# Reading a nanobody interface with the RNase P protein

Our target was the protein component of ribonuclease P from Thermotogae, part of the enzyme that trims the 5′ ends of precursor tRNAs. The site combined a helix bearing hydrophobic side chains with neighboring strands and loops.

Here is the target: MTESFTRRERLRLRRDFLLIFKEGKSLQNEYFVVLFRKNGLDYSRLGIVVKRKFGKATRRNKLKRWVREIFRRNKGVIPKGFDIVVIPRKKLSEEFERVDFWTVREKLLNLLKRIEG

And here is the starting nanobody: EVQLLESGGGEVQPGGSLRLSCAASGFTVSDYWMSWYRQAPGKQREWVSVIADFGLILYAESVKGRFTISRDNAKNTLYLQMSSLRAEDTAVYYCARGPQEEDLKAVESWGQGTLVTVKP

Folding the sequences together gives this model.
């Protein structure tokens, strides 16, 4: 049907982020930290935290678009029923000009596939 | 070899302030998620604050607005500025280094701790 990313799938980061950090679980690699917590819904929600130190607004927006695209296109392999926060690490910021979408996708999906309750 | 050496603890009156320091060696503080934890007498060790490698900062609700985590990359040192201190803040405070893989809350290295006592 469609590889959409709807409003209901967007995580309300202000209130939910601290709860997910405190009570949820995490996975990480050299590029990403992924925080997650079971949400009781039949679908997952995504929040993305990209601090200003990551780069200029165009770079930050580019990474956000890539993360949303990866989530949207790979729902079949990403577990349902989780609130998920994706956070780029310092190394990704340092290497961003040298990496492509495919490399970022592989690194992020390796974590997202491993989400479990 | 990795070392974390806390200092700056002591006795203080309610409403007072202290600054804790954690001098790190054997690694670069800004490459890691770094945390403060505390352990009150007879209680479990609890998370206080974290600063991510790229600068994201989170606080436990009980200290938000009163404590400030920071780091000085030139000195390779993590700080916790504590203000508006209360009796319930009495604890041994620990500096902690998070791992580079897996669960962030799995502390990889601990300091020895520094005692903060807020007089009743």
């Amino acid at each position: 049907m469609t590889e959409s990313f709807t409003r209901r799938e967007r995580l309300r980061l202000r209130r939910d982020f601290l709860l997910i950090f405190k009570e949820g679980k995490s996975l990480q690699n050299e590029y990403f930290v992924v925080l997650f917590r079971k949400n009781g819904l039949d679908y997952s929600r995504l929040g993305i935290v990209v601090k200003r130190k990551f780069g200029k607004a165009t770079r930050r927006n580019k990474l956000k678009r890539w993360v949303r695209e990866i989530f949207r296109r790979n729902k079949g392999v990403i577990p349902k029923g989780f609130d998920i926060v994706v956070i780029p690490r310092k190394k990704l910021s340092e290497e961003f000009e040298r990496v492509d979408f495919w490399t970022v996708r592989e690194k992020l999906l390796n974590l997202l596939k491993r989400i479990e309750g | 070899e990795v070392q974390l050496l806390e200092s700056g603890g002591g006795e203080v009156q309610p409403g007072g302030s202290l600054r804790l320091s954690c001098a790190a060696s054997g690694f670069t503080v800004s490459d890691y998620w770094m945390s403060w934890y505390r352990q009150a007498p007879g209680k479990q060790r609890e998370w206080v604050s974290v600063i991510a490698d790229f600068g994201l900062i989170l606080y436990a609700e009980s200290v938000k607005g009163r404590f400030t985590i920071s780091r000085d990359n030139a000195k390779n040192t993590l700080y916790l500025q504590m203000s508006s201190l209360r009796a319930e803040d009495t604890a041994v405070y620990y500096c902690a280094r998070g791992p580079q893989e897996e669960d962030l809350k799995a502390v990889e290295s601990w300091g020895q701790g520094t005692l903060v006592t807020v007089k009743p």

Residues are numbered sequentially along each chain, not by an antibody scheme. Every structure and binding outcome that follows came from a predictive model, and none was measured.

Let's get our bearings. At the start, the binder's framework Trp47 and CDR2 residues Val50 and Leu58 gathered around target Phe21 on the helix. CDR1 reached target Lys90, while CDR3 made hydrogen bonds to target Ser26, Gln28 and Arg89, among others. Each trial made one swap in the best design so far.

## 1. p.Asp103His

We began in CDR3 with p.Asp103His, which ranked worse than the start. The aspartate had hydrogen-bonded to target Ser26, and a bulkier, mostly neutral ring may have been a poor substitute. The model could not place the variant reliably, so that remained an inference.

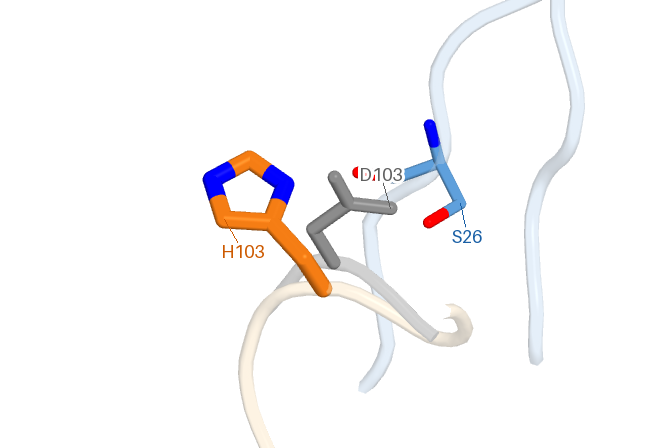
The p.Asp103His swap beside target Ser26, with the old side chain gray, the new one orange and target residues blue. Throughout, dashed lines are the polar contacts of just the one model drawn; the discussion ignores those that don't recur across predictions.

## 2. p.Phe54Asp

Over in CDR2, p.Phe54Asp was predicted to destabilize the complex severely. The phenylalanine had rested against target Lys51 and Ile87. No trustworthy pose emerged for aspartate, but replacing a broad nonpolar ring with a small charged group plausibly sacrificed that packing.

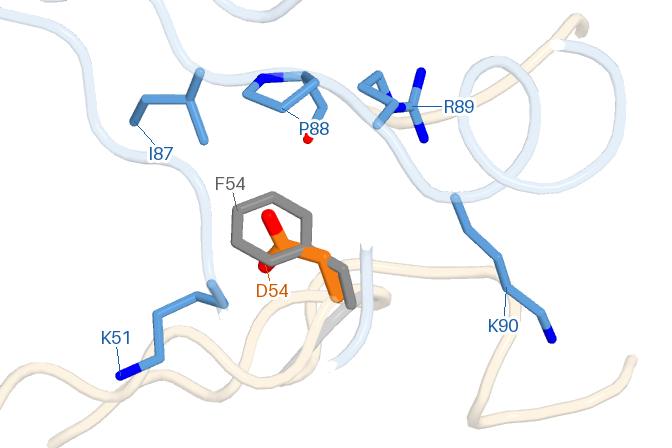
The p.Phe54Asp variant laid onto the earlier pose, with target Lys51, Ile87 and Arg89.

## 3. p.Glu101Asp

With p.Glu101Asp in CDR3, predicted affinity was lower. The glutamate had only grazed target Gln28, and aspartate kept the charge on a shorter arm. The variant's placement was uncertain, and the contacts did not explain the loss.

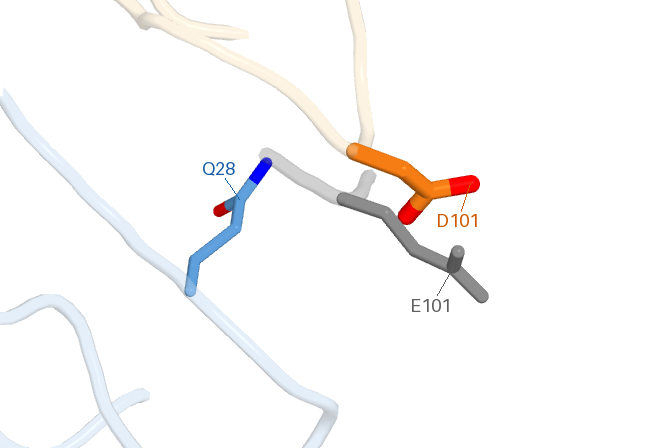
The p.Glu101Asp swap near target Gln28.

## 4. p.Glu102Arg

Next door, the charge reversal p.Glu102Arg weakened the modelled interaction. Glutamate had formed a salt bridge with target Arg114 and a backbone hydrogen bond to target Gln28. Arginine may have brought both bulk and repulsion, though there was no dependable pose to check.

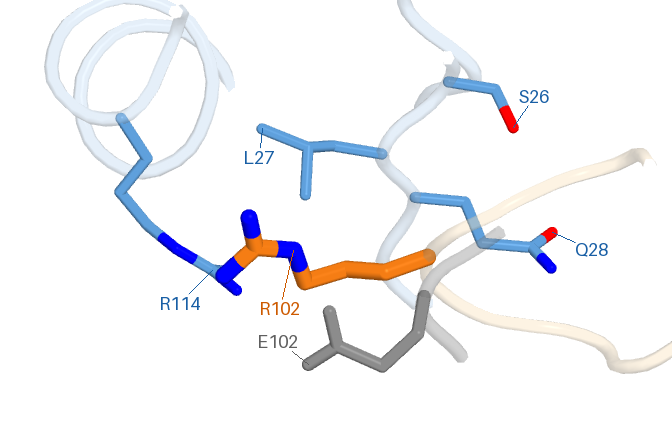
The p.Glu102Arg variant laid onto the earlier pose, with target Ser26, Gln28 and Arg114.

## 5. p.Gln100Ser

The CDR3 swap p.Gln100Ser left the nanobody less likely to bind, by the model. Glutamine had hydrogen-bonded to target Arg89 through both backbone and side chain. Serine was perhaps too short to do the same, but its position could not be established.

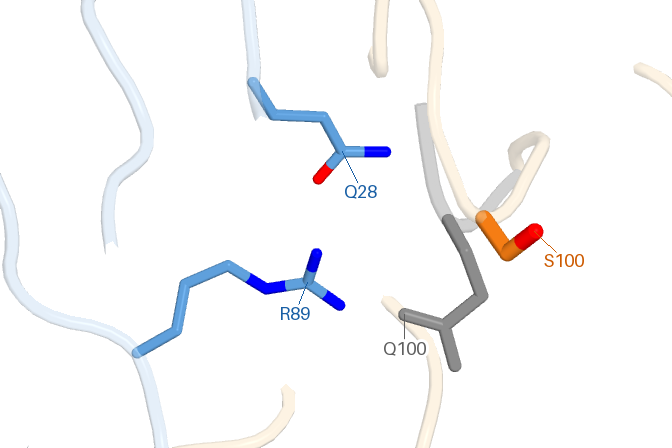
The p.Gln100Ser swap with target Gln28 and Arg89.

## 6. p.Leu56Thr

Back in CDR2, p.Leu56Thr ranked about the same. Leucine had touched target Phe17, Val49 and Lys51, whereas the smaller threonine kept only Phe17. The other contacts apparently added little, and the starting nanobody remained the best design so far.

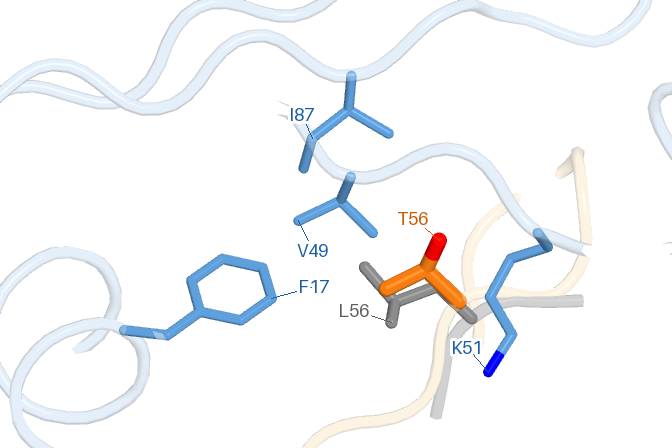
The p.Leu56Thr swap among target Phe17, Val49, Lys51 and Ile87.

## 7. p.Glu102Gly

What about removing a side chain altogether? In CDR3, p.Glu102Gly was predicted to stabilize the complex, and it was carried forward. The salt bridge to target Arg114 disappeared, while glycine bonded backbone to backbone with target Gln28. Binder Trp33 also gained a hydrogen bond to that glutamine, and binder Phe54 lost its packing against target Lys51. Glycine's small size and flexibility may have let the loop settle against the strand.

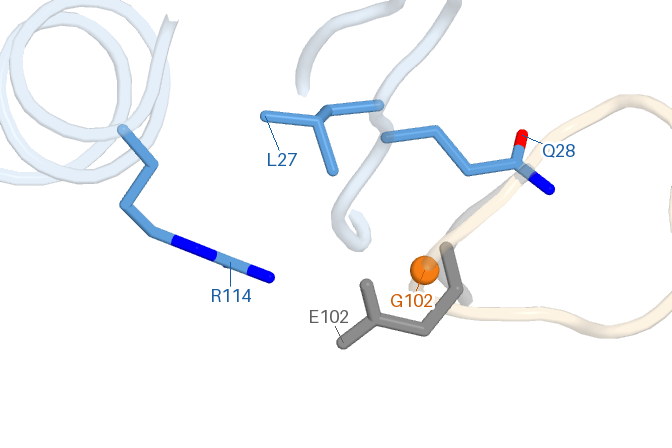
The p.Glu102Gly swap with target Leu27, Gln28 and Arg114.

## 8. p.Leu104Pro

On that new background, p.Leu104Pro in CDR3 ranked worse. Leucine had lain against target Ser26, Gln28 and Val33, with a backbone hydrogen bond to the serine. In a shifted pose, proline met target Leu35 and Ile87 instead, and CDR1 lost its bonds to target Lys90. Proline restricts the backbone and has no amide hydrogen, which probably suited this hydrogen-bonded stretch poorly.

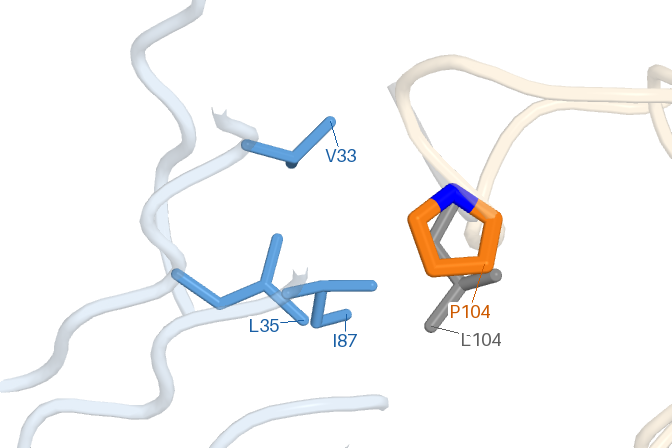
The p.Leu104Pro swap by target Val33, Leu35 and Ile87, with the old binder laid onto the new pose.

## 9. p.Glu101Asn

The modelled interaction got stronger with p.Glu101Asn, which joined Gly102 in the best design so far. The CDR3 glutamate had sat near a like charge, target Glu30. Neutral asparagine hydrogen-bonded to the backbone of target Gln28. Relief of repulsion may have helped, something the earlier aspartate could not offer.

Notice that the whole pose moved, too. Binder Trp33 and Phe54 gained contact with target Leu35, and binder Trp47 with target Leu18, while CDR1 gave up its bonds to target Lys90 and Gln28.

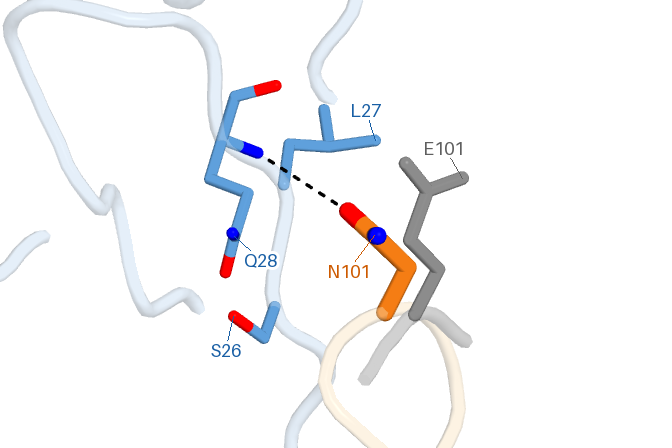
The p.Glu101Asn swap by target Ser26, Leu27 and Gln28, with the old binder laid onto the new pose.

## 10. p.Asp103His

In this new setting, p.Asp103His made predicted affinity much lower. The CDR3 aspartate had only brushed target Gly24 and Lys25, and the histidine variant could not be placed with confidence. Such light contacts did not account for so large a drop.

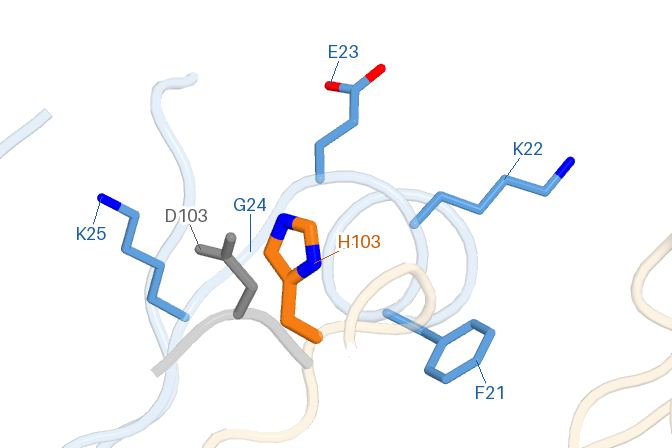
The p.Asp103His variant laid onto the earlier pose, with target Phe21 through Lys25.

## 11. p.Phe54Gln

The CDR2 swap p.Phe54Gln ranked worse. By now the ring had been nestled among target Phe17, Leu35, Val49, Lys51 and Ile87. Glutamine kept the last two and added target Pro88. Binder Asp31 regained its salt bridge to target Lys90, but binder Gln100 lost its bond to target Ser26. A polar amide seemingly could not replace the ring's hydrophobic coverage.

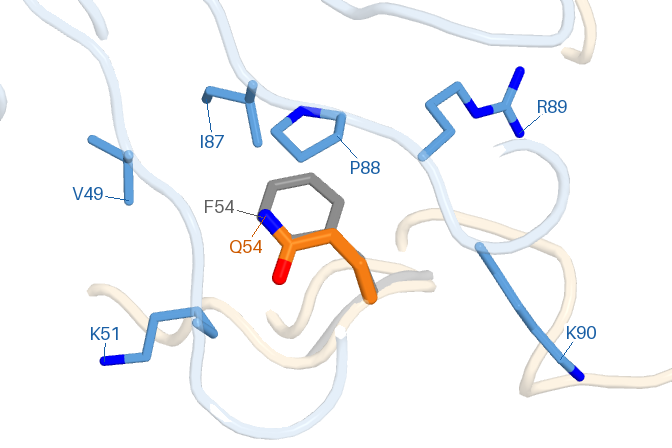
The p.Phe54Gln swap by target Lys51, Ile87 and Pro88, with the old binder laid onto the new pose.

## 12. p.Gly102Gln

Restoring a CDR3 side chain with p.Gly102Gln was predicted to destabilize the complex. Both residues made the same main-chain hydrogen bond with target Ser26, so the contacts offered no explanation. Perhaps the loop preferred a shape that glycine adopts more easily.

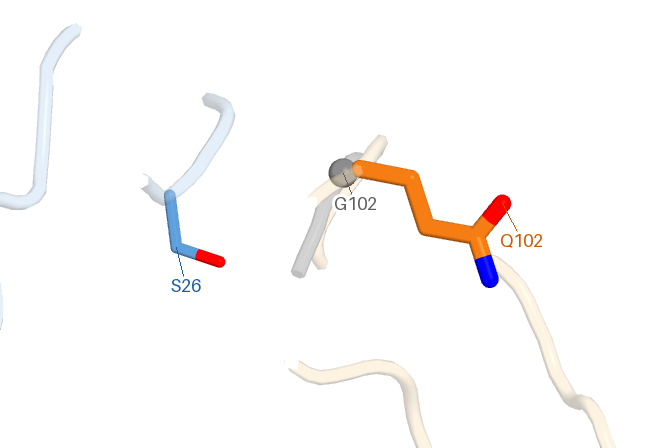
The p.Gly102Gln swap beside target Ser26.

## 13. p.Trp33Met

In CDR1, p.Trp33Met made binding less likely, by the model. Tryptophan had covered target Phe21 and Leu35, while methionine scarcely reached target Gln28. The pose shifted, recovering polar contacts with target Arg89 and Lys90 but pulling binder Trp47 and Val50 off target Phe21. The large ring may therefore have supported its neighbors' packing as well.

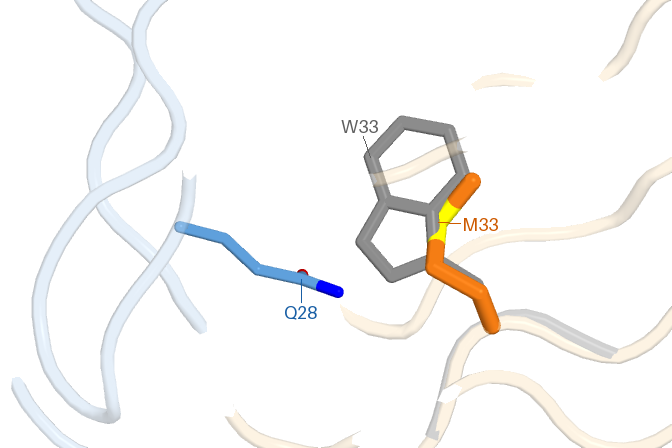
The p.Trp33Met swap by target Gln28, with the old binder laid onto the new pose.

## 14. p.Gly102Leu

With p.Gly102Leu, the modelled interaction got far weaker. Glycine's backbone bond to target Ser26 gave way to glancing contacts along target Gly24 through Leu27. Binder Gln100, Asn101 and Leu104 also lost hydrogen bonds to the target. The branched side chain appeared to pry CDR3 away from the strand.

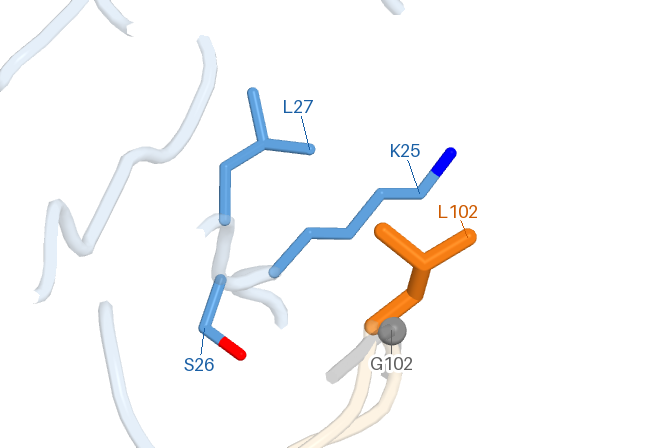
The p.Gly102Leu swap with target Lys25, Ser26 and Leu27.

## 15. p.Phe54Asp

Applied to the best design so far, p.Phe54Asp ranked far worse. The ring's broad CDR2 contact was reduced to faint touches, including target Val49, Lys51 and Ile87. The pose shifted, CDR3 lost backbone bonds, and binder Arg71 approached the like-charged target Lys53. Nearby lysines apparently did not make this hydrophobic patch a good home for an acid.

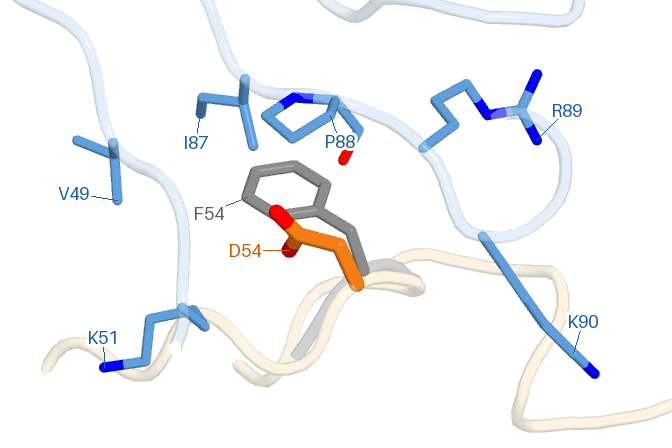
The p.Phe54Asp swap by target Val49, Lys51 and Ile87, with the old binder laid onto the new pose.

## 16. p.Gly102Pro

Predicted affinity fell sharply with p.Gly102Pro. Glycine had paired with the backbone of target Ser26, and proline's rigid ring and missing amide hydrogen could have disrupted that stretch of CDR3. The model gave no reliable pose to confirm this.

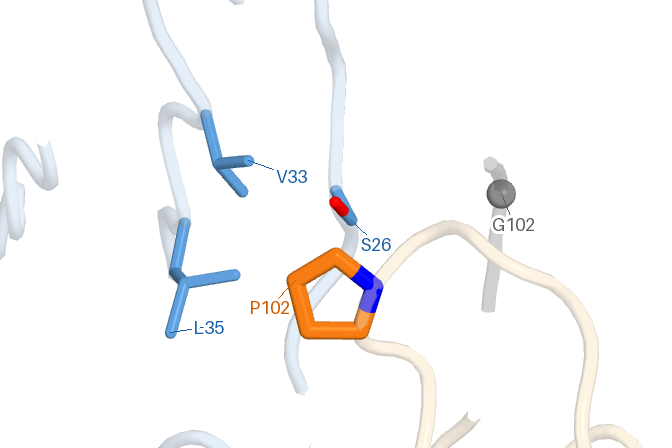
The p.Gly102Pro variant laid onto the earlier pose, with target Ser26, Val33 and Leu35.

## 17. p.Leu104Asn

Further along CDR3, p.Leu104Asn was predicted to destabilize the complex greatly. Leucine had fitted between helix and strands, touching target Ile20, Phe21, Leu35 and Gly24 through Ser26. Asparagine made hydrogen bonds to target Ile20 and Ser26 but lost target Leu35, and binder Gln100 lost its bond to that serine. The new polar bonds probably could not repay the lost nonpolar packing and the cost of stripping water from an amide.

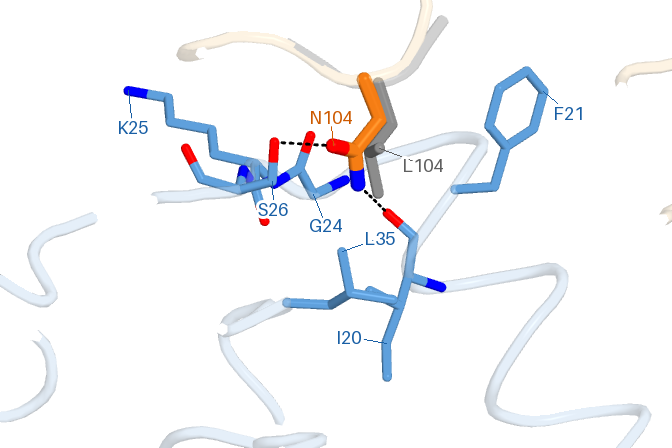
The p.Leu104Asn swap among target Ile20, Phe21, Ser26 and Leu35.

## 18. p.Asp53Gln

In CDR2, p.Asp53Gln ranked better and was carried forward. The aspartate, originally salt-bridged to target Arg89, had by this stage only skimmed target Lys51. Glutamine hydrogen-bonded to target Gln28, although binder Phe54 lost contact with target Val49. A longer, neutral side chain seemed to turn an underused position into a useful one.

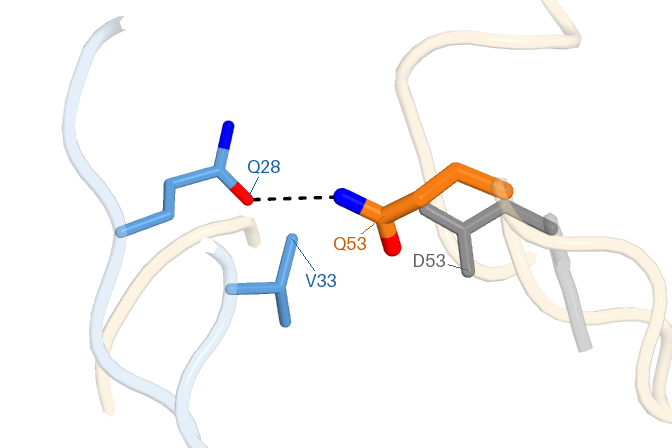
The p.Asp53Gln swap with target Gln28 and Val33.

## 19. p.Gln53Ile

At the same position, p.Gln53Ile weakened the modelled interaction. Isoleucine traded the hydrogen bond to target Gln28 for packing against target Val33. Binder Phe54 gained contacts with target Val49 and Lys51, but binder Leu58 left target Phe17. Here, a polar partner was apparently worth more than added hydrophobic surface.

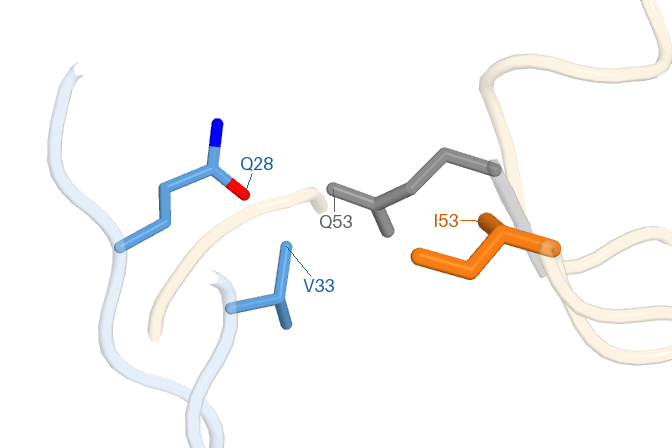
The p.Gln53Ile swap with target Gln28 and Val33.

## The resulting design and the target's preferences

The best design overall came from trial 18. It carried p.Asp53Gln, p.Glu101Asn and p.Glu102Gly, ranked far better than the start, and had a confidently predicted interface.

Here is its sequence: EVQLLESGGGEVQPGGSLRLSCAASGFTVSDYWMSWYRQAPGKQREWVSVIAQFGLILYAESVKGRFTISRDNAKNTLYLQMSSLRAEDTAVYYCARGPQNGDLKAVESWGQGTLVTVKP

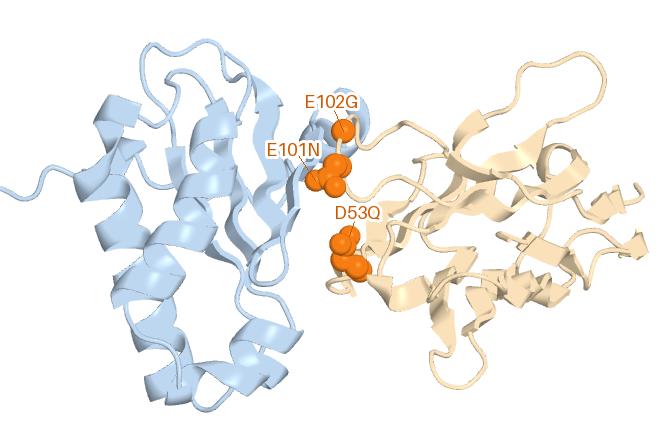
The final complex, with the target pale blue, the binder pale orange and side chains that differ from the start as orange spheres.

So what did this target want? First, the predictions favored large hydrophobic side chains over its helix and adjoining strands. Binder Trp33 covered target Phe21 and Leu35, binder Phe54 met target Leu35 and Ile87, and binder Leu104 sat against target Ile20, Phe21 and Leu35. Binder Trp47, Val50 and Leu58 extended the helix contact but were never varied, while binder position 56 tolerated threonine in the starting design.

Second, they favored a CDR3 lying close along target Gly24 through Gln28, held by hydrogen bonds involving the backbone. On the binder, that meant glycine at 102 and neutral asparagine at 101, with Gln100 and Asp103 retained. From CDR2, Gln53 supplied a further polar partner for target Gln28.

Finally, the predictions argued against polar replacements at binder positions 54 and 104, bulk at 102, histidine at 103, and proline at 102 or 104. Salt bridges were a poor guide, since the best design did without those it started with. What the model favored was hydrophobic coverage beside a closely paired backbone.